# Varying a minibinder against a bacterial rRNA maturation factor

The target was a bacterial rRNA maturation factor.

Target sequence: MIKVLVAKKNNYPVSVPKIKRVMSKFFTEQGIVSDADVNIMVVGEKEMLRIGRKYLSKKEPIHNVLSFVSGDIKKPFIDPPDRVLHLGDIAVCYPVAVKEACEEGILVEEKVIELLIHGAYHLLGVHHE

Starting binder sequence: MSLSEIGRELRIYYDLISIFAEENPDGSEENRESVREMYRNFLSGFRRETKYNPEVLEAFLRQ

Co-folded model of the target and the binder:
Amino acid sequence: MIKVLVAKKNNYPVSVPKIKRVMSKFFTEQGIVSDADVNIMVVGEKEMLRIGRKYLSKKEPIHNVLSFVSGDIKKPFIDPPDRVLHLGDIAVCYPVAVKEACEEGILVEEKVIELLIHGAYHLLGVHHE
Amino acid sequence: MSLSEIGRELRIYYDLISIFAEENPDGSEENRESVREMYRNFLSGFRRETKYNPEVLEAFLRQ
């Protein structure tokens, strides 16, 4: 069972049930068959700057999506079978997604989901395009 | 296992949850429950990696 945990700022209008459904389906289609979880955070610029400065270390524009692979996914078949597979974390910056959705002429929720899928590919091996 | 052996990934996991919680204290009850579950999942993974050594957990949280 793939458990998608979602936390978002109150004023960001995205459907949590839709995100959970889309992302769970995505990971299942990618071959995740064990019990697993993933954290998804829909955040503002402040959170994204704090994360980026702590772990990415440069004065850069605010990232649209960041993902951090769990150690579990690097060695999914070596650890004892009583582990839930922690896939990792995906953080999407909603204000940046709004800006990009506007530039691309698509709905903000479509852009948020696009960025989440991009982050999910990164969690699974960084080699998918 | 010492603090120096705790993987960077576990620190990032903990810090991401904590940064979100610090910046969003007024979250909905659904949000708060998600954050609590994220912390529970962190503790489960951390205890596995440190073989349930409570002194390592306390030292980790102090940093």

All structures and binding outcomes described here were computed by a model, and none was measured.

## Mutant 1: E to L at position 30

E30, in the binder's second helix, only grazed target V16. Predicted binding was weaker with leucine, so the starting design remained the parent sequence. The model could not place the mutant reliably, leaving no contacts to interpret. This peripheral position may prefer a polar side chain to a greasy one.

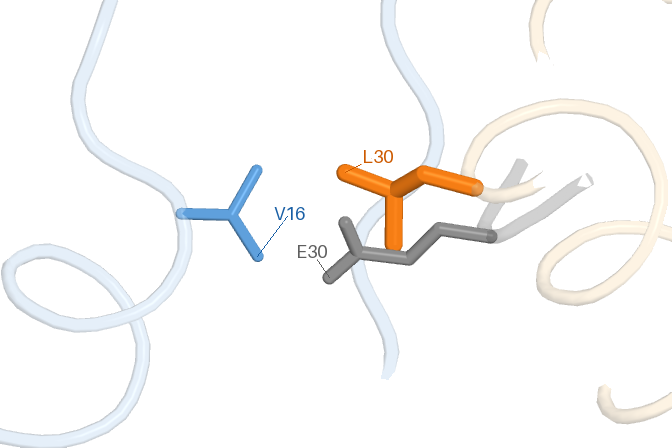
E to L at position 30 near target V16, with the old side chain gray, the new one orange and target residues blue. The close-ups each come from a single predicted structure, whose polar contacts are dashed; the description keeps to bonds found in a majority of the models.

## Mutant 2: D to N at position 15 and E to D at position 37

In the binder's first helix, D15 formed a salt bridge with target K54 and both touched and hydrogen-bonded to Y55. In the second, E37 paired with target K3 and lay against L5.

The double mutant scored below the parent sequence and had no dependable binding geometry. Removing one charge and shortening the reach of another could have disturbed both salt bridges, but the two effects could not be separated.

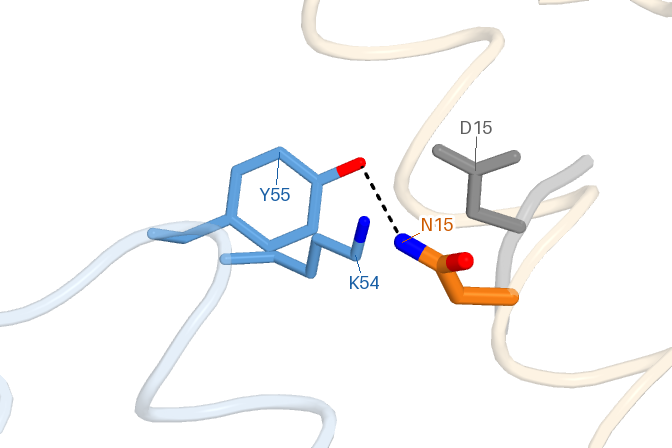
D to N at position 15, beside target K54 and Y55.

## Mutant 3: L to P at position 16

L16, in the first helix, sat against a hydrophobic patch made of target M41, I51 and F68. With proline, the design was less likely to bind, by the model, and no clear complex emerged. Proline has less reach than leucine and lacks the backbone NH that a helix uses for hydrogen bonding, so both packing and helix shape may have suffered.

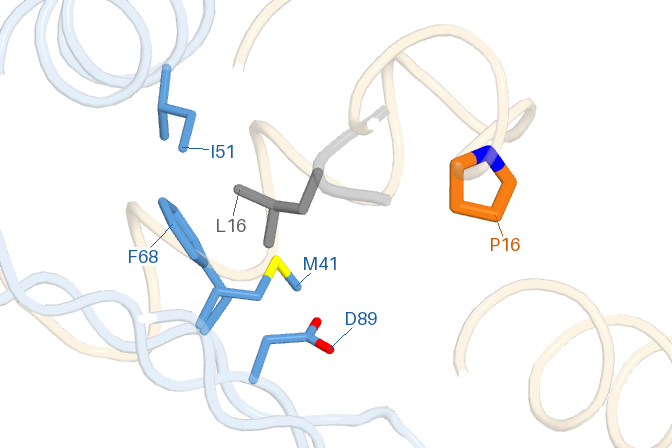
L to P at position 16, overlaid on the parent's pose near target M41, I51, F68 and D89.

## Mutant 4: N to T at position 31

N31, in the second helix, touched target A7 and hydrogen-bonded to the backbone of K8. The modelled interaction got stronger with threonine, and this mutant became the parent sequence.

T31 kept both contacts. Elsewhere, binder E9 gained a hydrogen bond to the backbone of target G71 and binder E30 settled against target V16, while binder M38 lost target V6. Threonine's compact, branched side chain may have done asparagine's job with less flexibility.

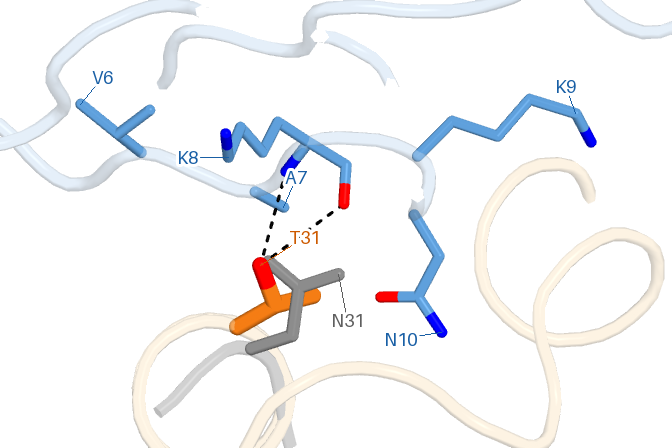
N to T at position 31, alongside target V6 through N10.

## Mutant 5: R to M at position 8

In the new parent, R8 of the first helix made only glancing contact with target Y55. Methionine left predicted binding about the same and was not kept. It rested against that ring, while binder D15 lost its packing against target K54, so a small gain and a small loss may have cancelled.

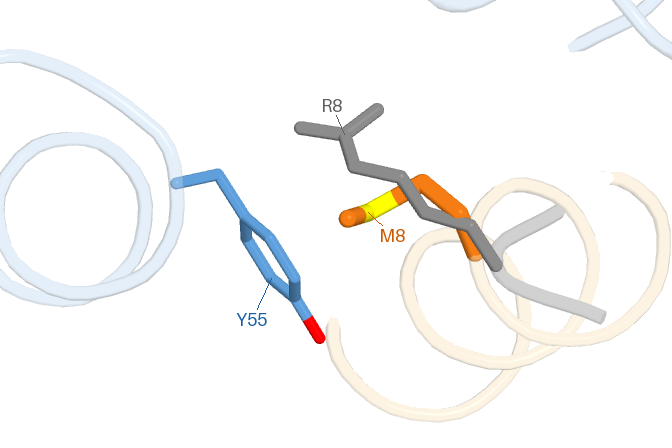
R to M at position 8, next to target Y55.

## Mutant 6: R to S at position 11 and E to F at position 30

R11, in the first helix, just brushed target Y55. Binder E30 now touched target V16 and formed a salt bridge with K20.

This pair scored far below the parent sequence, and its placement on the target was uncertain. Phenylalanine cannot form a salt bridge, and the result echoed the earlier leucine at position 30. However, serine favors helices less than arginine does and may have shared the blame.

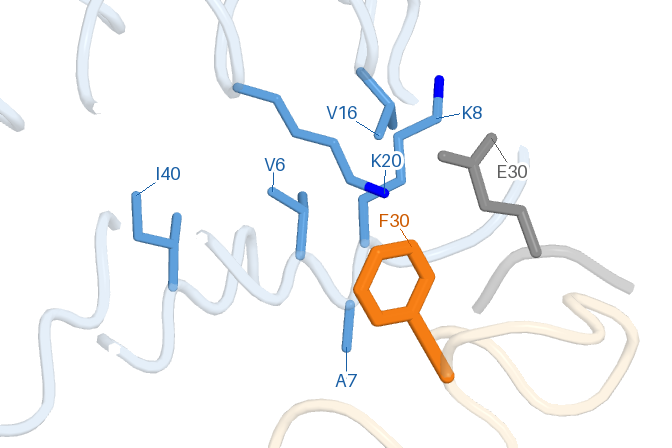
E to F at position 30, overlaid on the parent's pose among target residues including V16, K20 and I40.

## Mutant 7: E to K at position 23

E23, at the end of the first helix, lay against target K46 and E47 and formed salt bridges with K46 and R50. Reversing its charge was expected to reduce affinity, so the glutamate stayed.

The lysine found no lasting partner, probably because the target's two positive side chains repelled it. Binder Y13 also lost its contacts with target N39, and binder D15 its packing against target K54.

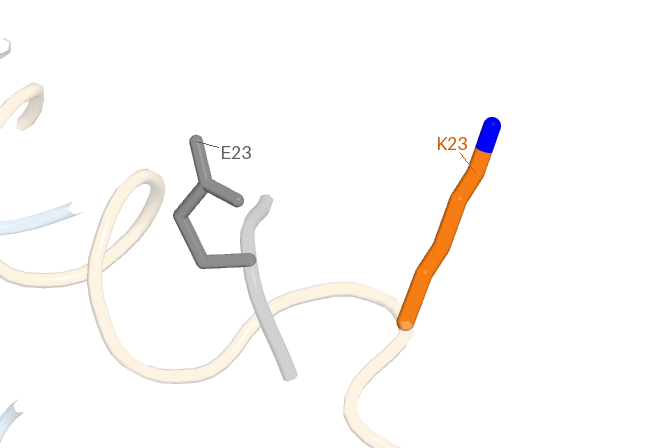
E to K at position 23, with the old binder overlaid on the new pose and no target residue near enough to draw.

## Mutant 8: E to D at position 30

This mutation shortened the binder side chain that reached target V16 and K20 while preserving its charge. The mutant scored level with the parent sequence and was not adopted. D30 had no persistent target contact, which suggests that those contacts mattered less than keeping the position acidic or polar.

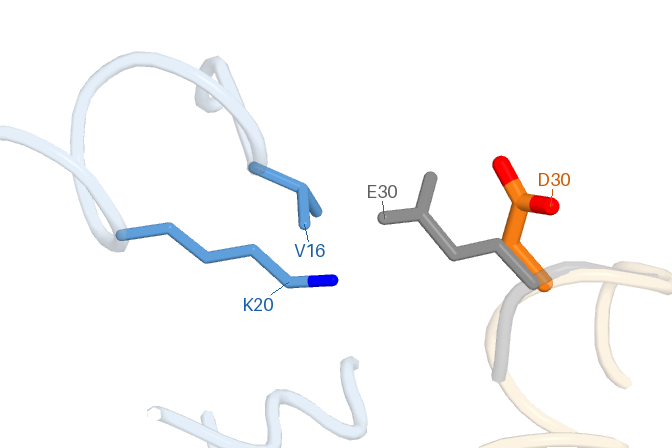
E to D at position 30, near target V16 and K20.

## Mutant 9: G to L at position 45

G45, in the second helix, had no consistent contact with the target. Leucine made predicted binding stronger and was carried forward alongside T31.

L45 reached target H86, although binder D15 lost its packing against target K54. Leucine probably helped by covering an unused piece of target surface, and it may also have steadied the helix, since glycine leaves a backbone unusually flexible.

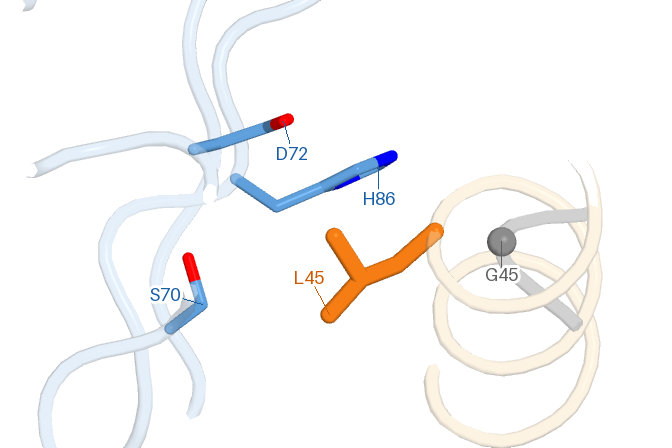
G to L at position 45, facing target S70, D72 and H86.

## Mutant 10: S to T at position 34

S34, in the second helix, hydrogen-bonded to the backbone of target V6. The modelled interaction was about as strong with threonine, and the parent sequence kept serine.

T34 traded that bond for packing against target L5. Binder M38 gained contact with target A7, but binder E30 lost target V16, and binder T31 lost target A7 and K8. These exchanges apparently balanced out.

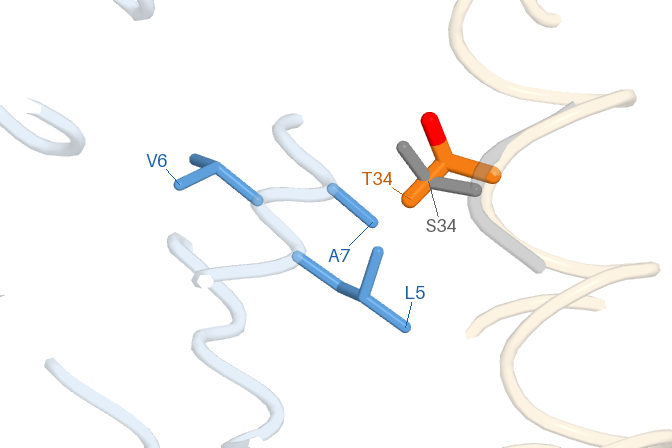
S to T at position 34, beside target L5, V6 and A7.

## Mutant 11: N to H at position 24

N24, in the loop between the binder's helices, hydrogen-bonded to target K9 and E47 and also leaned on K9. The histidine mutant scored below the parent sequence. H24 retained the packing and the bond to E47 but lost the bond to K9, perhaps because its larger ring could not align with both partners.

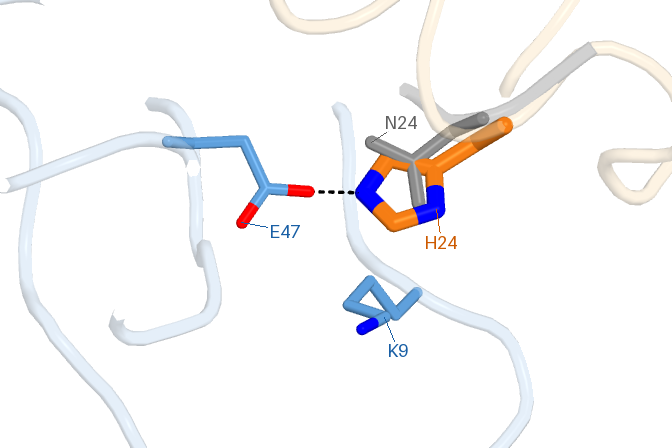
N to H at position 24, with target K9 and E47.

## Mutant 12: L to H at position 16

Binder L16 now touched target D89 as well as M41, I51 and F68. Predicted binding was much weaker with histidine, and the model found no convincing arrangement of the two proteins. A polar ring probably fitted this largely hydrophobic site poorly, since burying its nitrogens without hydrogen-bond partners is costly.

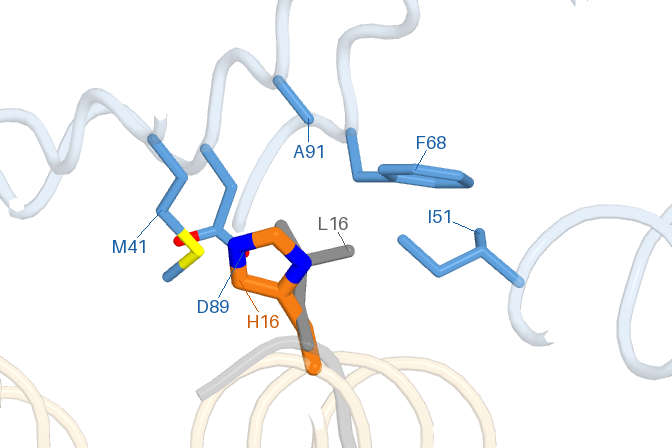
L to H at position 16, overlaid on the parent's pose near target M41, I51, F68, D89 and A91.

## Mutant 13: R to Q at position 11

Binder R11 still only skimmed target Y55. Glutamine was expected to leave affinity roughly unchanged and was not retained. It made the same faint contact, suggesting that the positive charge here contributed little.

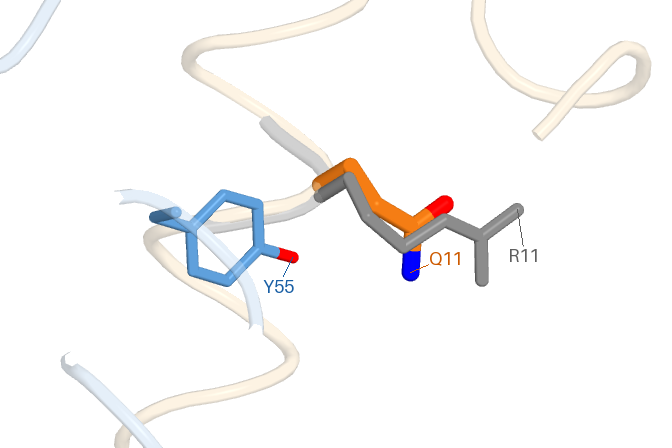
R to Q at position 11, near target Y55.

## Mutant 14: I to W at position 19 and E to Y at position 37

I19, in the first helix, nestled against target helix residues E47, R50 and I51. Binder E37 touched target K3 and L5, with a salt bridge to K3. The modelled interaction got weaker with the two aromatic replacements, and neither was kept.

The binder shifted, putting W19 against target R50, I51 and K54, and Y37 against target L5 and N39. Binder R8 gained contacts with target Y55 and E60, but the K3 salt bridge disappeared, as did the hydrogen bond from binder Y13 to target N39. Added bulk, lost charge or both could have been responsible.

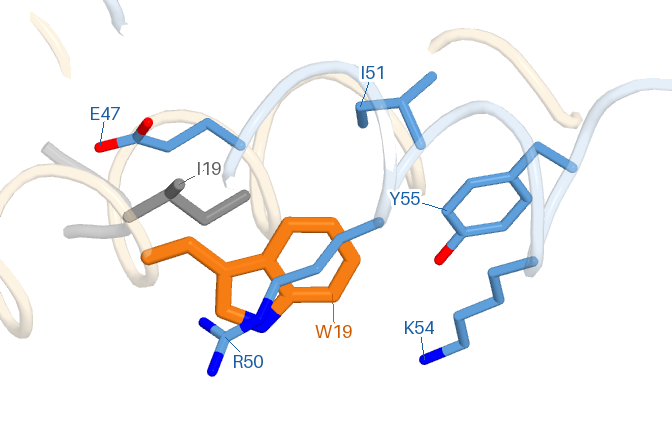
I to W at position 19, among target E47, R50, I51, K54 and Y55.

## Mutant 15: E to I at position 37

This time binder E37, the partner of target K3 and L5, changed alone. By the model, the mutant was less likely to bind than the parent sequence.

I37 touched only target N39, and the binder again moved, with its Y13 switching hydrogen-bond partners from target N39 to D89. Together with the aspartate and tyrosine mutants, this suggested that reaching K3 takes both glutamate's charge and its length.

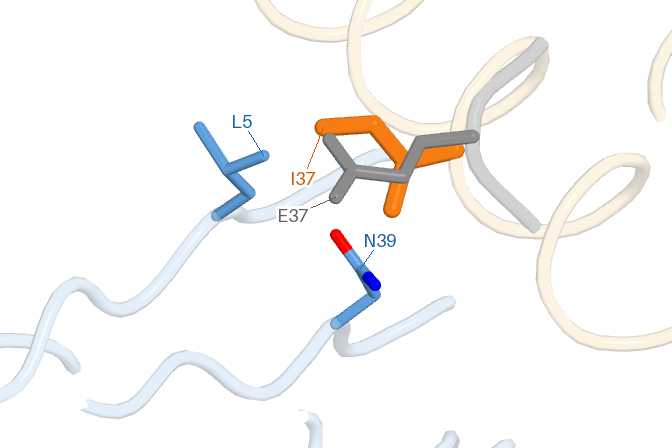
E to I at position 37 near target L5 and N39, with the old binder overlaid on the new pose.

## Mutant 16: Y to E at position 13 and D to E at position 15

Y13, in the first helix, hydrogen-bonded to target N39 and lay against S70 and D89. Binder D15 engaged target K54 and Y55. The pair was expected to enhance affinity, and both mutations entered the parent sequence.

E13 kept the bond to N39 and the contact with D89, despite bringing two negative charges close together. E15 preserved the K54 salt bridge and Y55 hydrogen bond but no longer packed against the ring, and binder L16 lost target M41. These contacts did not explain the gain.

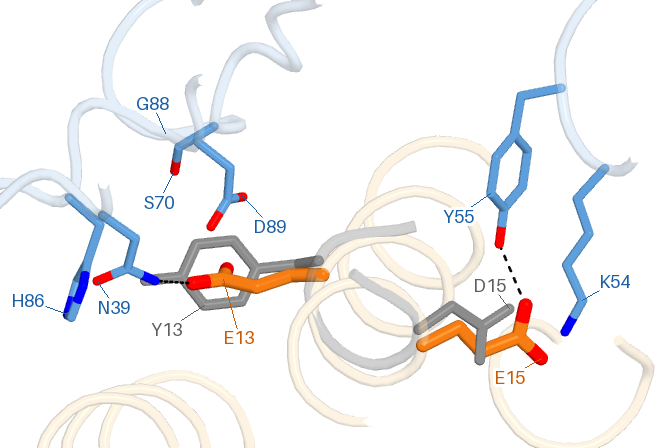
Y to E at position 13 and D to E at position 15, with target residues including N39, K54, Y55 and D89.

## Mutant 17: E to D at position 13 and L to P at position 16

Binder E13 contacted target N39 and D89, while binder L16 rested on target I51, F68 and D89. The modelled interaction got far weaker, and both mutations were dropped.

D13 had no stable target contact. P16 touched target M41, I51 and F68, but binder M1 lost target G71 and K74, and binder E9 lost its salt bridge to K74. Proline may have distorted the helix and aspartate may have been too short, though their shares could not be told apart.

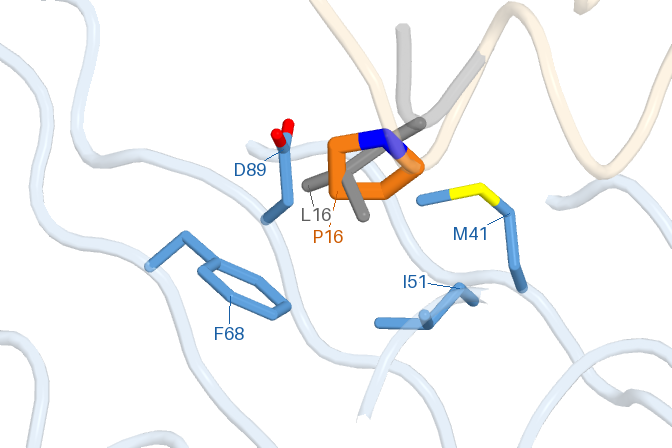
L to P at position 16, beside target M41, I51, F68 and D89.

## Mutant 18: E to Y at position 13

This mutation returned binder E13, the partner of target N39 and D89, to tyrosine while leaving binder E15 in place. It scored far below the parent sequence, so glutamate stayed.

Y13 touched both target residues but made no hydrogen bond to N39. That loss may have contributed, although tyrosine had made the bond when position 15 was aspartate. The comparison showed that the model strongly preferred E13 when E15 was present.

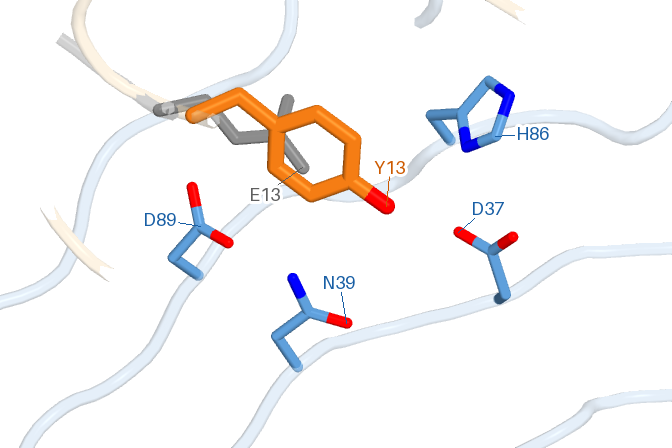
E to Y at position 13, near target D37, N39, H86 and D89.

## The best design and what the target wants

Mutant 16 was the best overall, with far stronger predicted binding than the start and a confidently modelled interface. It carried N to T at position 31, G to L at position 45, Y to E at position 13 and D to E at position 15.

Final binder sequence: MSLSEIGRELRIEYELISIFAEENPDGSEETRESVREMYRNFLSLFRRETKYNPEVLEAFLRQ

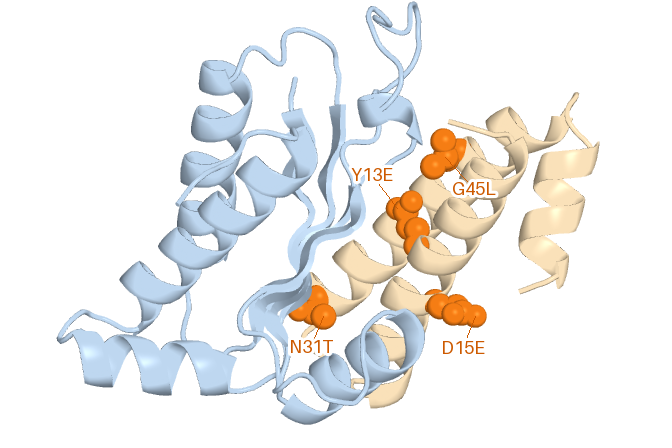
The final complex, with the target pale blue, the binder pale orange and side chains that differ from the start as orange spheres.

The predictions favor a hydrophobic center on the binder's first helix, with L16 against target I51 and F68, flanked by binder I12, I19 and F20. Around it they favor acids that can reach the target's positive charges: binder E9 to K74, E15 to K54, E22 to R50, E23 to K46 and R50, and E37 to K3.

They also favor well-fitted hydrogen bonds, from binder E13 to target N39, binder N24 to target K9 and E47, and binder T31 to the backbone of target K8. Leucine suits position 45, against target H86, and position 30 does best acidic. Positions 8, 11 and 34 tolerated the single mutations tried.

By the model, the changes to avoid are proline or histidine at position 16, lysine at 23, histidine at 24, hydrophobic residues at 30, loss of glutamate at 37, and tyrosine at 13 alongside E15.